# Changing a nanobody's interface with a BrnT family toxin

The starting design was a 122-residue nanobody modelled against a bacterial toxin of the BrnT family. Every statement about binding here rests on computed structures and interface predictions, and none on experiment.

Target sequence: MDDIILAECIGFEWDDGNRIKNRIKHEVLHWECEQVFFNSPILIQQDVKHSQCETRYYILGQTDAGRKLFIVFTIRNQLVRVISARDMSKKERYAYEKA

Starting nanobody: EVQLQASGGGLVQAGGSLRLSCAASGSSLLIVFRAWYRQSPGKERELVAKSLGRMKYYADSVKGRFTISNDAAKNTVDLQMNSLKPEDTAVYYCNAQWFQSTDGILISEDVWGQGTQVTVSS

Structure prediction before any mutation:
């Protein structure tokens, strides 16, 4: 994994598709997703299974309120594009808290 | 190991300006974002400004007045504070997140600098 995958990013890319989907499906607001990237700690890993054409990553982290999220994202034109966002599973929460 | 040192605090009149600087020393390939926090007496430490790559975030109370900037050549993060108000009086702390890579997983760890006092008189 590149050591500084976020270092060249200049913002987030939102449209109705990715913003509304996560709100409806998982009750995750787009600003909650953005907060995860700015709060500590975070864990980031490449999602090799789904990185065939476009490299995907997932991030484990927290919102300002401490809500623990699992977010799948990619980087397009130096913008973070959230593909999906949901609460962490029990296994993910355990791995996050252990780290 | 990364170490942080903040400087540039002091006493200034309302409406004035100060520039805080935070120098990182020690070796780390994975310092990705840096931040400034502040703490007033009797209050919790609050985020003032944060940069992640070229993405920048500011607390509402400082937007338009404060600017965070990075200088990769000097390995510093600076906070330019303009139009200072008495309510900006606080101890200012710099923070960096650096990442360790283990088995393809990046895990962040916080490092804090010592605080620098900013006092804004009316």
């Amino acid at each position: 994994m590149d050591d500084i995958i976020l270092a060249e990013c200049i913002g987030f890319e939102w449209d109705d598709g990715n913003r509304i989907k996560n709100r409806i499906k998982h009750e995750v607001l787009h600003w909650e997703c953005e907060q995860v990237f700015f709060n500590s700690p975070i864990l980031i890993q490449q999602d090799v299974k789904h990185s065939q054409c476009e490299t995907r990553y997932y991030i484990l982290g927290q919102t300002d309120a401490g809500r623990k999220l699992f977010i799948v994202f990619t980087i397009r034109n130096q913008l973070v594009r959230v593909i999906s966002a949901r609460d962490m599973s029990k296994k993910e929460r355990y791995a996050y808290e252990k780290a | 190991e990364v170490q942080l040192q903040a400087s540039g605090g002091g006493l200034v009149q309302a409406g004035g300006s100060l520039r805080l600087s935070c120098a990182a020393s020690g070796s780390s390939l994975l310092i990705v974002f840096r931040a400034w926090y502040r703490q007033s007496p009797g209050k919790e430490r609050e985020l003032v400004a944060k940069s992640l790559g070229r993405m920048k975030y500011y607390a509402d109370s400082v937007k338009g007045r404060f600017t965070i900037s990075n200088d990769a050549a000097k390995n510093t993060v600076d906070l330019q504070m303009n139009s200072l108000k008495p309510e900006d009086t606080a101890v200012y702390y710099c923070n960096a997140q650096w990442f360790q890579s283990t088995d393809g997983i990046l895990i962040s760890e916080d490092v804090w600098g010592q605080g620098t006092q900013v006092t804004v008189s009316s």

Residues are numbered sequentially along each chain, without an antibody numbering scheme. In CDR1, L30, V32 and F33 rested on target D3, I4 and I42, respectively. In CDR2, K50, L52 and M55 gathered around target F38, while the backbones of R54 and M55 hydrogen-bonded to target C9. CDR3 lay along a target strand, with L106 and S108 making backbone hydrogen bonds to target I44 and I42. The binder's Q97 and D110 both hydrogen-bonded to target S40. This design served as the first lead.

## K to Y at position 50

This variant came out behind the starting design in the prediction. K50 had lain against target F38 and hydrogen-bonded to its backbone, whereas the tyrosine variant could not be placed reliably. A rigid ring may be a poor substitute for a slender, flexible chain with a hydrogen-bond donor at its tip.

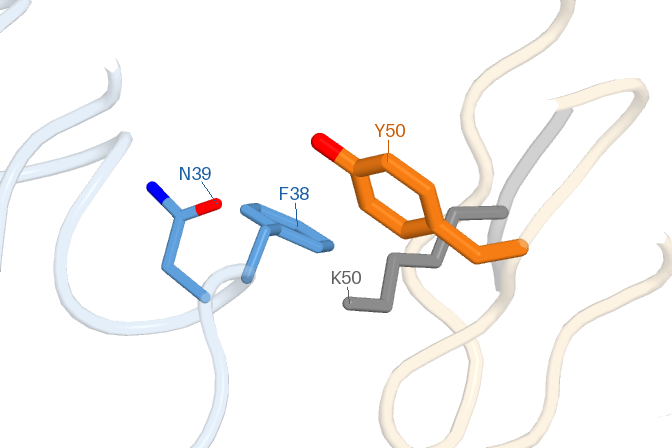
K to Y at position 50 near target F38 and N39, with the old side chain gray, the new one orange and target residues blue. These views use one predicted model apiece and draw its polar contacts as dashes; the description keeps to bonds found in a majority of the models.

## V to L at position 32, F to M at 33, R to V at 54 and I to L at 105

Predicted affinity fell. The original side chains had touched target I4, I42, I10 and the L43–Q45 stretch, respectively, so all three loops were altered at once. No dependable binding geometry emerged, and the loss could not be traced to one change.

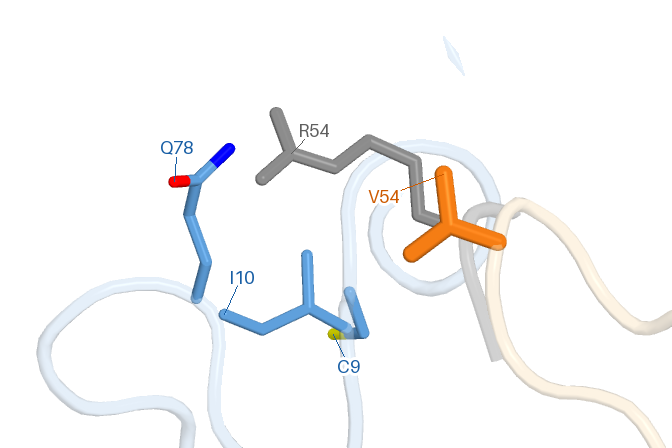
R to V at position 54, with target C9, I10 and Q78.

## K to I at position 50 and M to Y at 55

The pair underperformed in silico and left the binding mode uncertain. Isoleucine could not supply K50's side-chain hydrogen bond. Tyrosine may also have been too bulky for the space M55 occupied between target C9–F12 and F38.

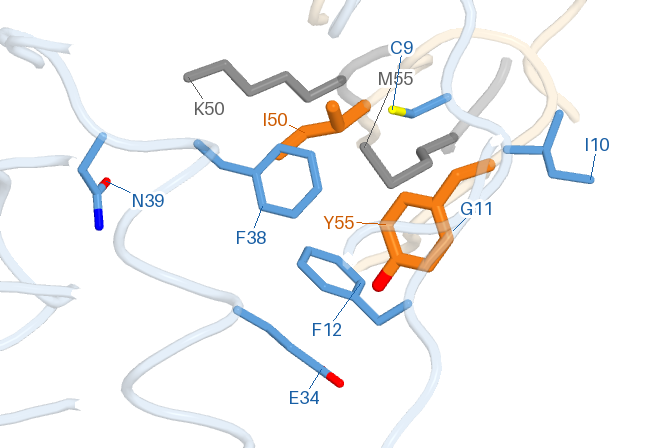
M to Y at position 55 and K to I at 50, with target C9–F12, E34, F38 and N39.

## L to M at position 52 and L to V at 106

The modelled interaction got weaker. L52 had sat against target L6, F37 and F38, and L106 had paired its backbone with target I44. Both replacements kept the hydrophobic character, but without a trustworthy model of the complex, the loss went unexplained.

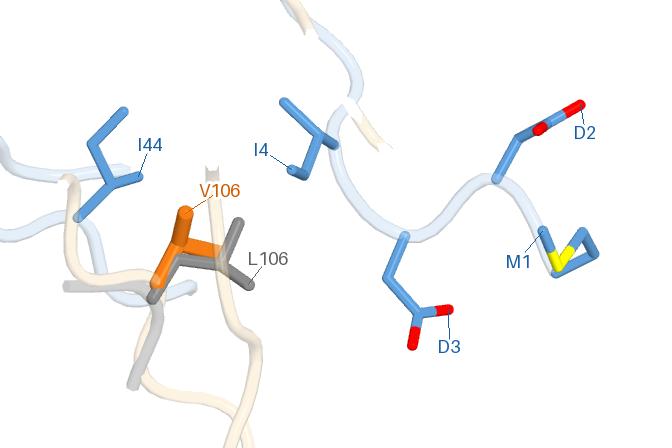
L to V at position 106, with target M1–I4 and I44.

## R to Y at position 54 and S to L at 108

This variant also trailed the starting design in the prediction, with no well-defined placement. R54 had bonded to target C9 through its backbone and leaned on target I10. S108 had formed both a backbone pairing and a further hydrogen bond with target I42, so the loss of its hydroxyl may have mattered.

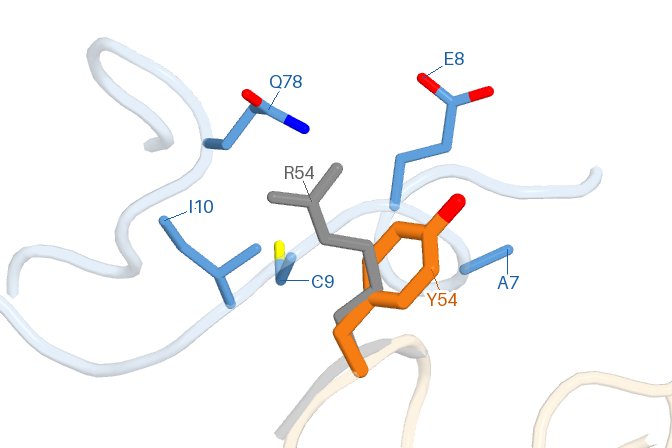
R to Y at position 54, with target A7–I10 and Q78.

## F to P at position 33, K to S at 50, G to D at 53 and L to Y at 106

Predicted affinity dropped, and the nanobody's position was unresolved. The changes removed F33's ring from target I42, shortened the side chain that reached target F38, and put a charge where G53 had grazed target L6, A7 and C9. They also added a ring at the backbone pairing with target I44. Any of these could have contributed.

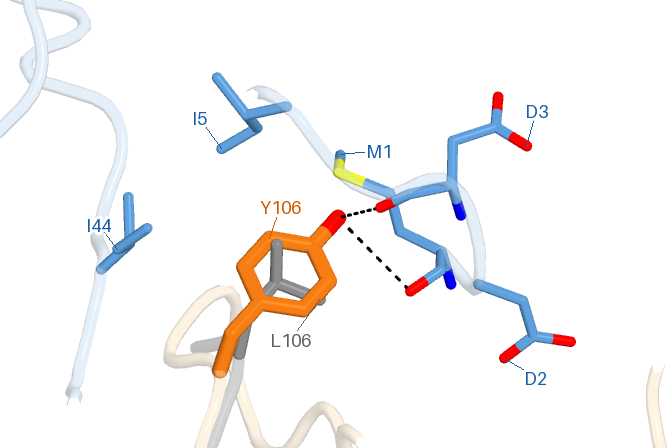
L to Y at position 106, with target M1–D3, I5 and I44.

## L to F at position 29 and L to P at 106

The variant underperformed the starting design in silico and gave no convincing arrangement. L29 in CDR1 had made no consistent target contact. Proline at 106 was the likelier cause, since it lacks the amide hydrogen and could disrupt the backbone pairing with target I44.

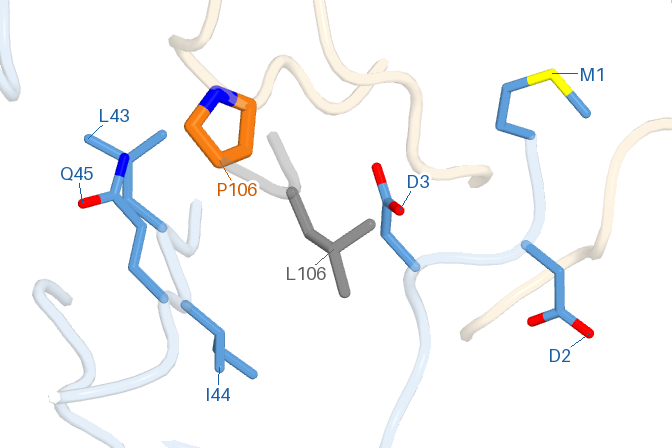
L to P at position 106, with target M1–D3 and L43–Q45.

## L to N at position 30 and F to L at 99

This pair came out ahead in the prediction and became the current lead. L30 had only rested against target D3, whereas N30 hydrogen-bonded to it and touched target I4. An amide plausibly suited that acidic neighbour better than a hydrocarbon did.

In CDR3, L99 kept phenylalanine's contact with target I42. S108 added packing against the same residue, while D110 lost its bond to target S40. The gain belonged to the two changes together.

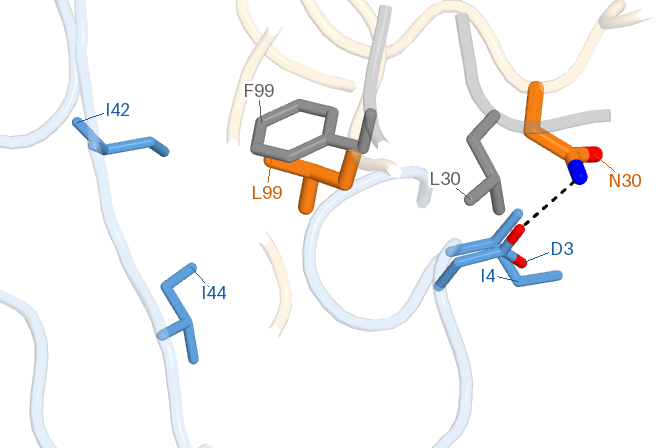
L to N at position 30 and F to L at 99, with target D3, I4, I42 and I44.

## R to Q at position 54, M to F at 55, I to L at 105 and L to P at 106

Predicted affinity fell sharply below that of the current lead, and no reliable complex was obtained. The CDR2 changes affected residues lying on target C9–F12, and the CDR3 changes affected those along target L43–Q45. A ring at 55 and proline at 106 may have disturbed both regions at once.

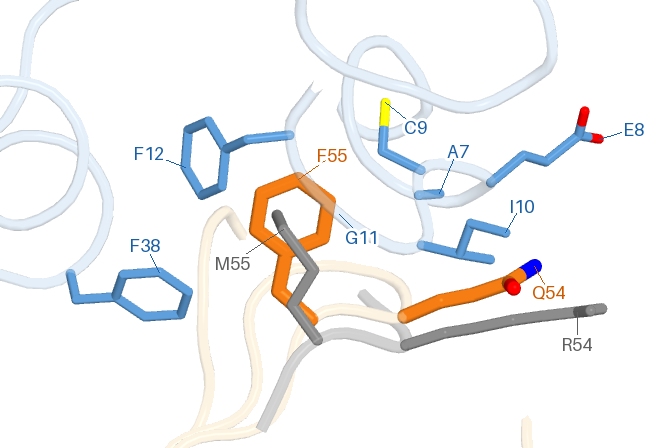
M to F at position 55 and R to Q at 54, with target A7–F12 and F38.

## Y to R at position 57

The modelled interaction got stronger, and this CDR2 change was carried forward. The binder's Y57 had packed against target F38. Arginine kept that contact and added a salt bridge to target D64, so its long chain and charged tip probably served both neighbours. Elsewhere, L99 reached target D3, and S108 stopped packing against target I42.

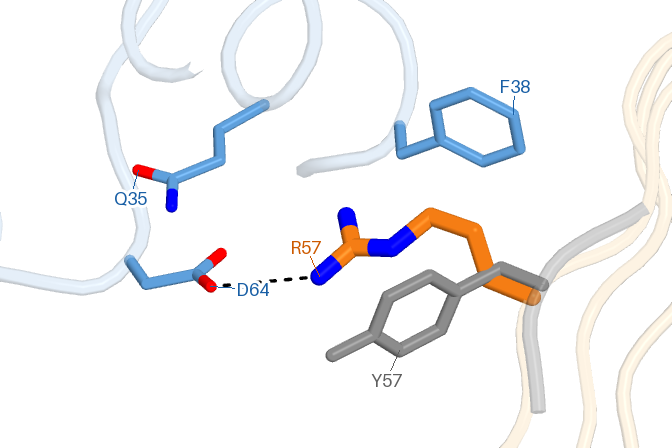
Y to R at position 57, with target Q35, F38 and D64.

## L to D at position 52, M to A at 55, S to D at 101 and S to L at 108

This variant finished far behind in the prediction, with no credible placement of its own. Aspartate put a charge where L52 had met target L6, F37 and F38, which would be costly to bury. Alanine removed most of M55's packing surface, and leucine removed S108's hydroxyl beside target I42. S101 had only brushed target M1, making that change a less obvious cause.

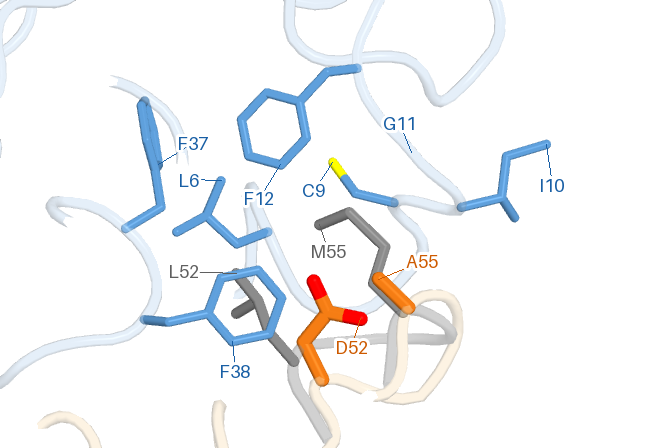
L to D at position 52 and M to A at 55, laid onto the earlier design's pose, with target L6, C9–F12, F37 and F38.

## I to V at position 105

Predicted affinity was essentially unchanged, so the current lead stayed. Valine touched target Q45 just as isoleucine had, suggesting that the extra carbon contributed little.

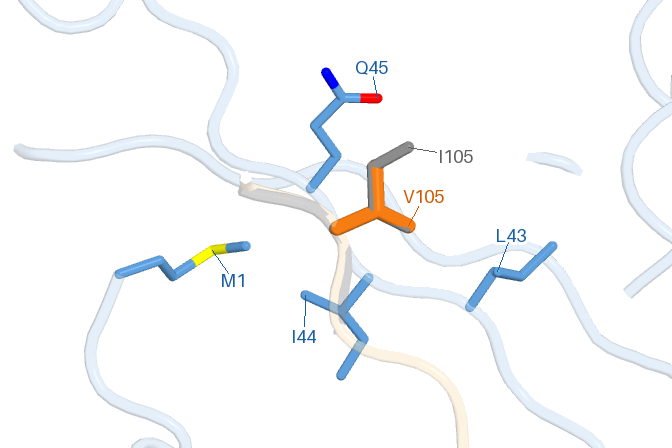
I to V at position 105, with target M1 and L43–Q45.

## R to G at position 54 and I to Y at 107

The variant ran level with the current lead in silico and was not kept. Glycine preserved the backbone bond to target C9 but gave up R54's packing on target I10 and the salt bridge it now made with target E8. Y107 lay against target L43 and A99, where isoleucine had only skimmed target I42 and L43. The effects may have cancelled, or both may have been small.

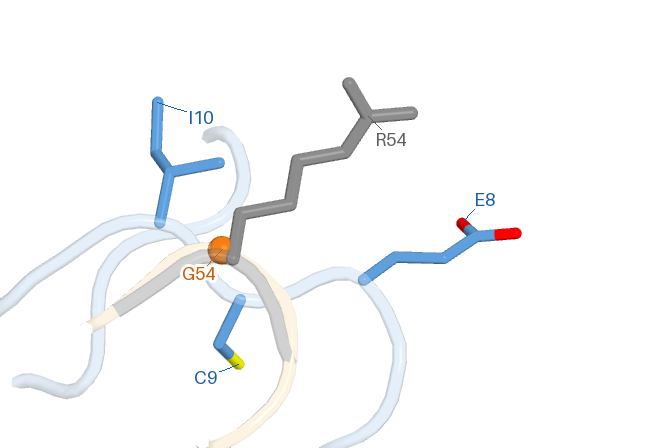
R to G at position 54, with target E8, C9 and I10.

## V to Y at position 32, L to F at 52, M to V at 55 and L to W at 106

Predicted affinity rose, and all four changes entered the current lead. Y32 kept the contact V32 had been making with target L6 and also reached target I42. F52 retained leucine's partners, target L6, F37 and F38, and extended to target C9, F12 and V80. The smaller V55 let go of target F12, suggesting that it made room for the neighbouring ring.

W106 preserved the backbone pairing with target I44. It gave up leucine's contacts with target M1 and I5 but spread onto target I4, Q45, Q46 and Y57. Meanwhile, L99 gained target L6, F33 left target F37 and I42, and K50 lost its hydrogen bond. Broader aromatic packing probably outweighed these losses, although no single change could be credited.

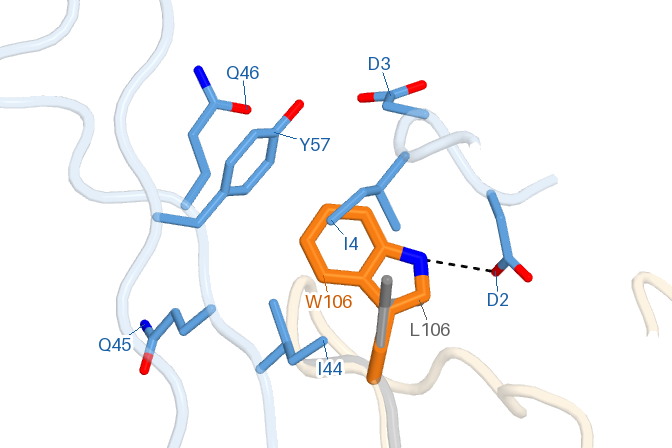
L to W at position 106, with target D2–I4, I44–Q46 and Y57.

## F to L at position 52, L to P at 99, I to L at 107 and S to A at 108

The modelled interaction became much weaker, and the binding geometry was left in doubt. Leucine withdrew F52's ring from the hydrophobic patch around target F12 and F38. Proline constrained CDR3 where L99 had touched target L6 and I42, and alanine removed S108's hydroxyl. The change at 107, beside target L43 and A99, was chemically the mildest.

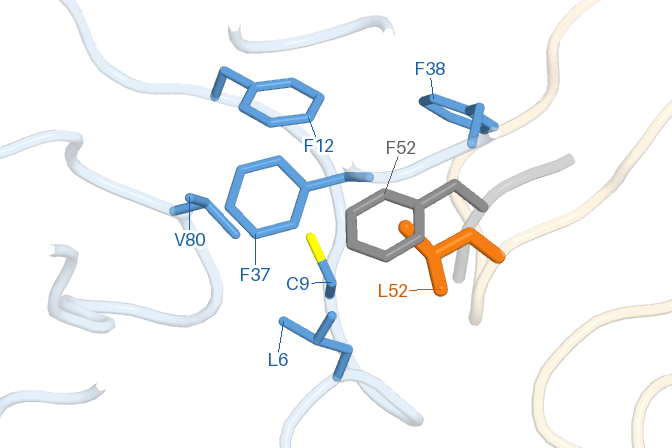
F to L at position 52, with target L6, C9, F12, F37, F38 and V80.

## N to G at position 30, F to L at 33, F to Y at 52 and W to L at 106

This variant underperformed by a wide margin in silico. L106 still paired with target I44 but lost tryptophan's broader packing. Y52 kept most of phenylalanine's partners except target F37, though its hydroxyl may have suited the hydrophobic patch poorly. L33 touched target F38 as F33 had, and G30 lost what had become only a glancing contact.

K50 regained its hydrogen bond, but R54 lost its salt bridge to target E8 and L99 left target L6. Reduced packing overall was a plausible cause.

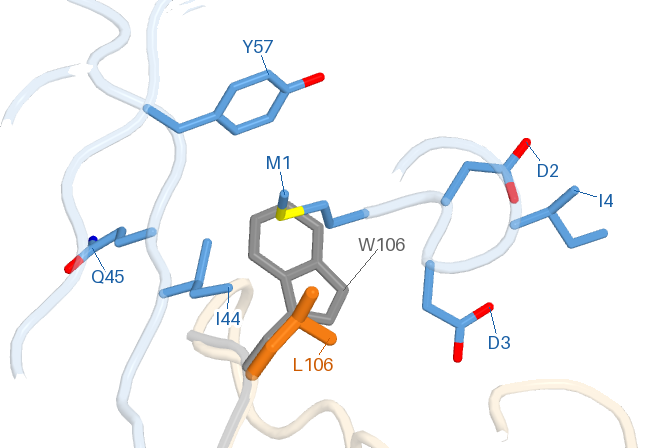
W to L at position 106, with target M1–I4, I44, Q45 and Y57.

## F to W at position 33 and V to F at 55

Predicted affinity fell steeply. W33 only grazed target F37, F38 and S40, whereas F33 had packed against target F38. F55 gained target F12 but lost valine's contacts with target C9 and I10. Nearby, F52 left target F37, and R54 lost its bonds to target E8 and C9.

The larger rings may have crowded CDR2 out of position. Restored bonds from K50 to target F38 and from R57 to target D64 did not compensate, nor did W106 reaching target I5.

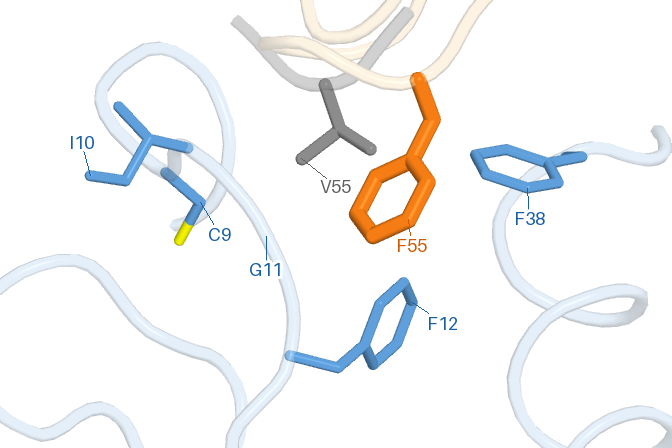
V to F at position 55, with target C9–F12 and F38.

## I to E at position 107

The prediction showed no real difference, and the current lead was retained. I107 had been resting on target L43 and A99, which glutamate merely brushed, suggesting that this packing was dispensable. In CDR2, R54 lost its salt bridge and moved its backbone bond from target C9 to I10, while V55 traded target I10 for F12. L99 also picked up target I5.

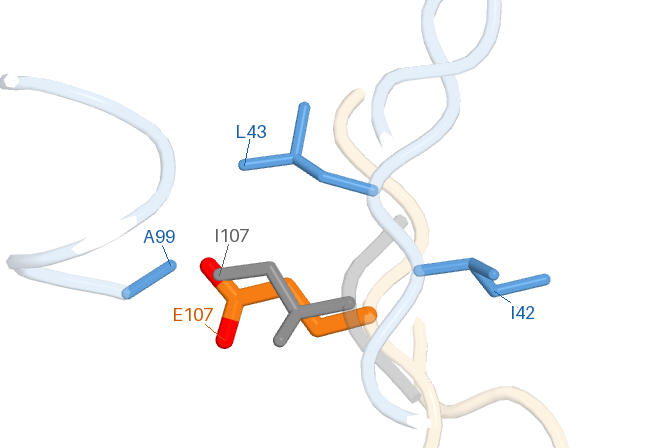
I to E at position 107, with target I42, L43 and A99.

## F to T at position 33 and I to E at 107

This pair outperformed the current lead in silico and was kept. Because glutamate alone had been neutral, the comparison pointed to threonine, at least alongside E107. Yet T33 gave up phenylalanine's packing on target F38 and scarcely touched target F37, while E107 kept target L43 but not A99.

The benefit was therefore probably indirect, with a smaller residue letting CDR2 settle around target F38. K50 recovered its backbone hydrogen bond there, V55 reached target F12, and R57 switched its salt bridge from target E34 to D64. R54 lost its salt bridge to target E8.

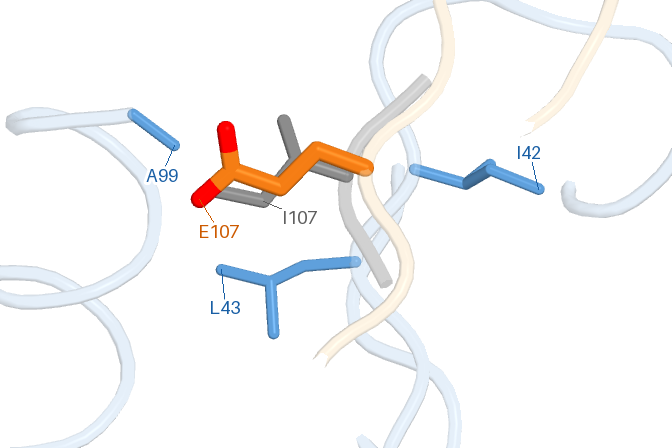
I to E at position 107, with target I42, L43 and A99.

## The final design and what the predictions favored

That variant was the best overall, with a confidently modelled interface and a predicted affinity far above that of the starting design. It carried forward N30, Y32, T33, F52, V55, R57, L99, W106 and E107.

Final nanobody: EVQLQASGGGLVQAGGSLRLSCAASGSSLNIYTRAWYRQSPGKERELVAKSFGRVKRYADSVKGRFTISNDAAKNTVDLQMNSLKPEDTAVYYCNAQWLQSTDGIWESEDVWGQGTQVTVSS

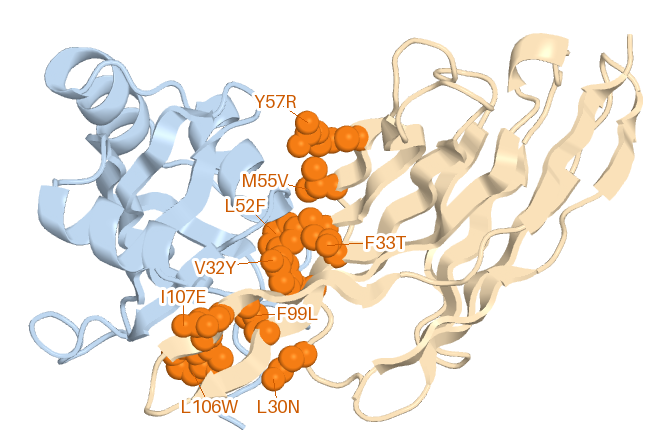
The whole final complex, with the target pale blue, the binder pale orange and side chains that differ from the start as orange spheres.

The predictions favored a binder that covered two regions. At the hydrophobic patch formed by target L6, C9, F12, F38 and V80, they favored phenylalanine at binder position 52 beside a compact valine at 55, with a small threonine at 33. At its edge, K50 bonded to the backbone of target F38, and R57 both touched that residue and reached target D64.

Along the target's I42–Q45 strand, they favored intact backbone pairing through binder positions 106 and 108, with a broad tryptophan at the first and a small, hydrogen-bonding serine at the second. Y32 and L99 bridged target L6 and I42, while N30, Q97 and D110 supplied polar contacts to target D3 and S40. Positions 105 and 107 tolerated some variation.

The predictions argued against replacing K50, putting a charge at 52, placing large rings at 55, introducing proline at 99 or 106, and removing the hydroxyl at 108. Apart from tyrosine at 50, these changes were tried only in combination, so each warning remains an inference.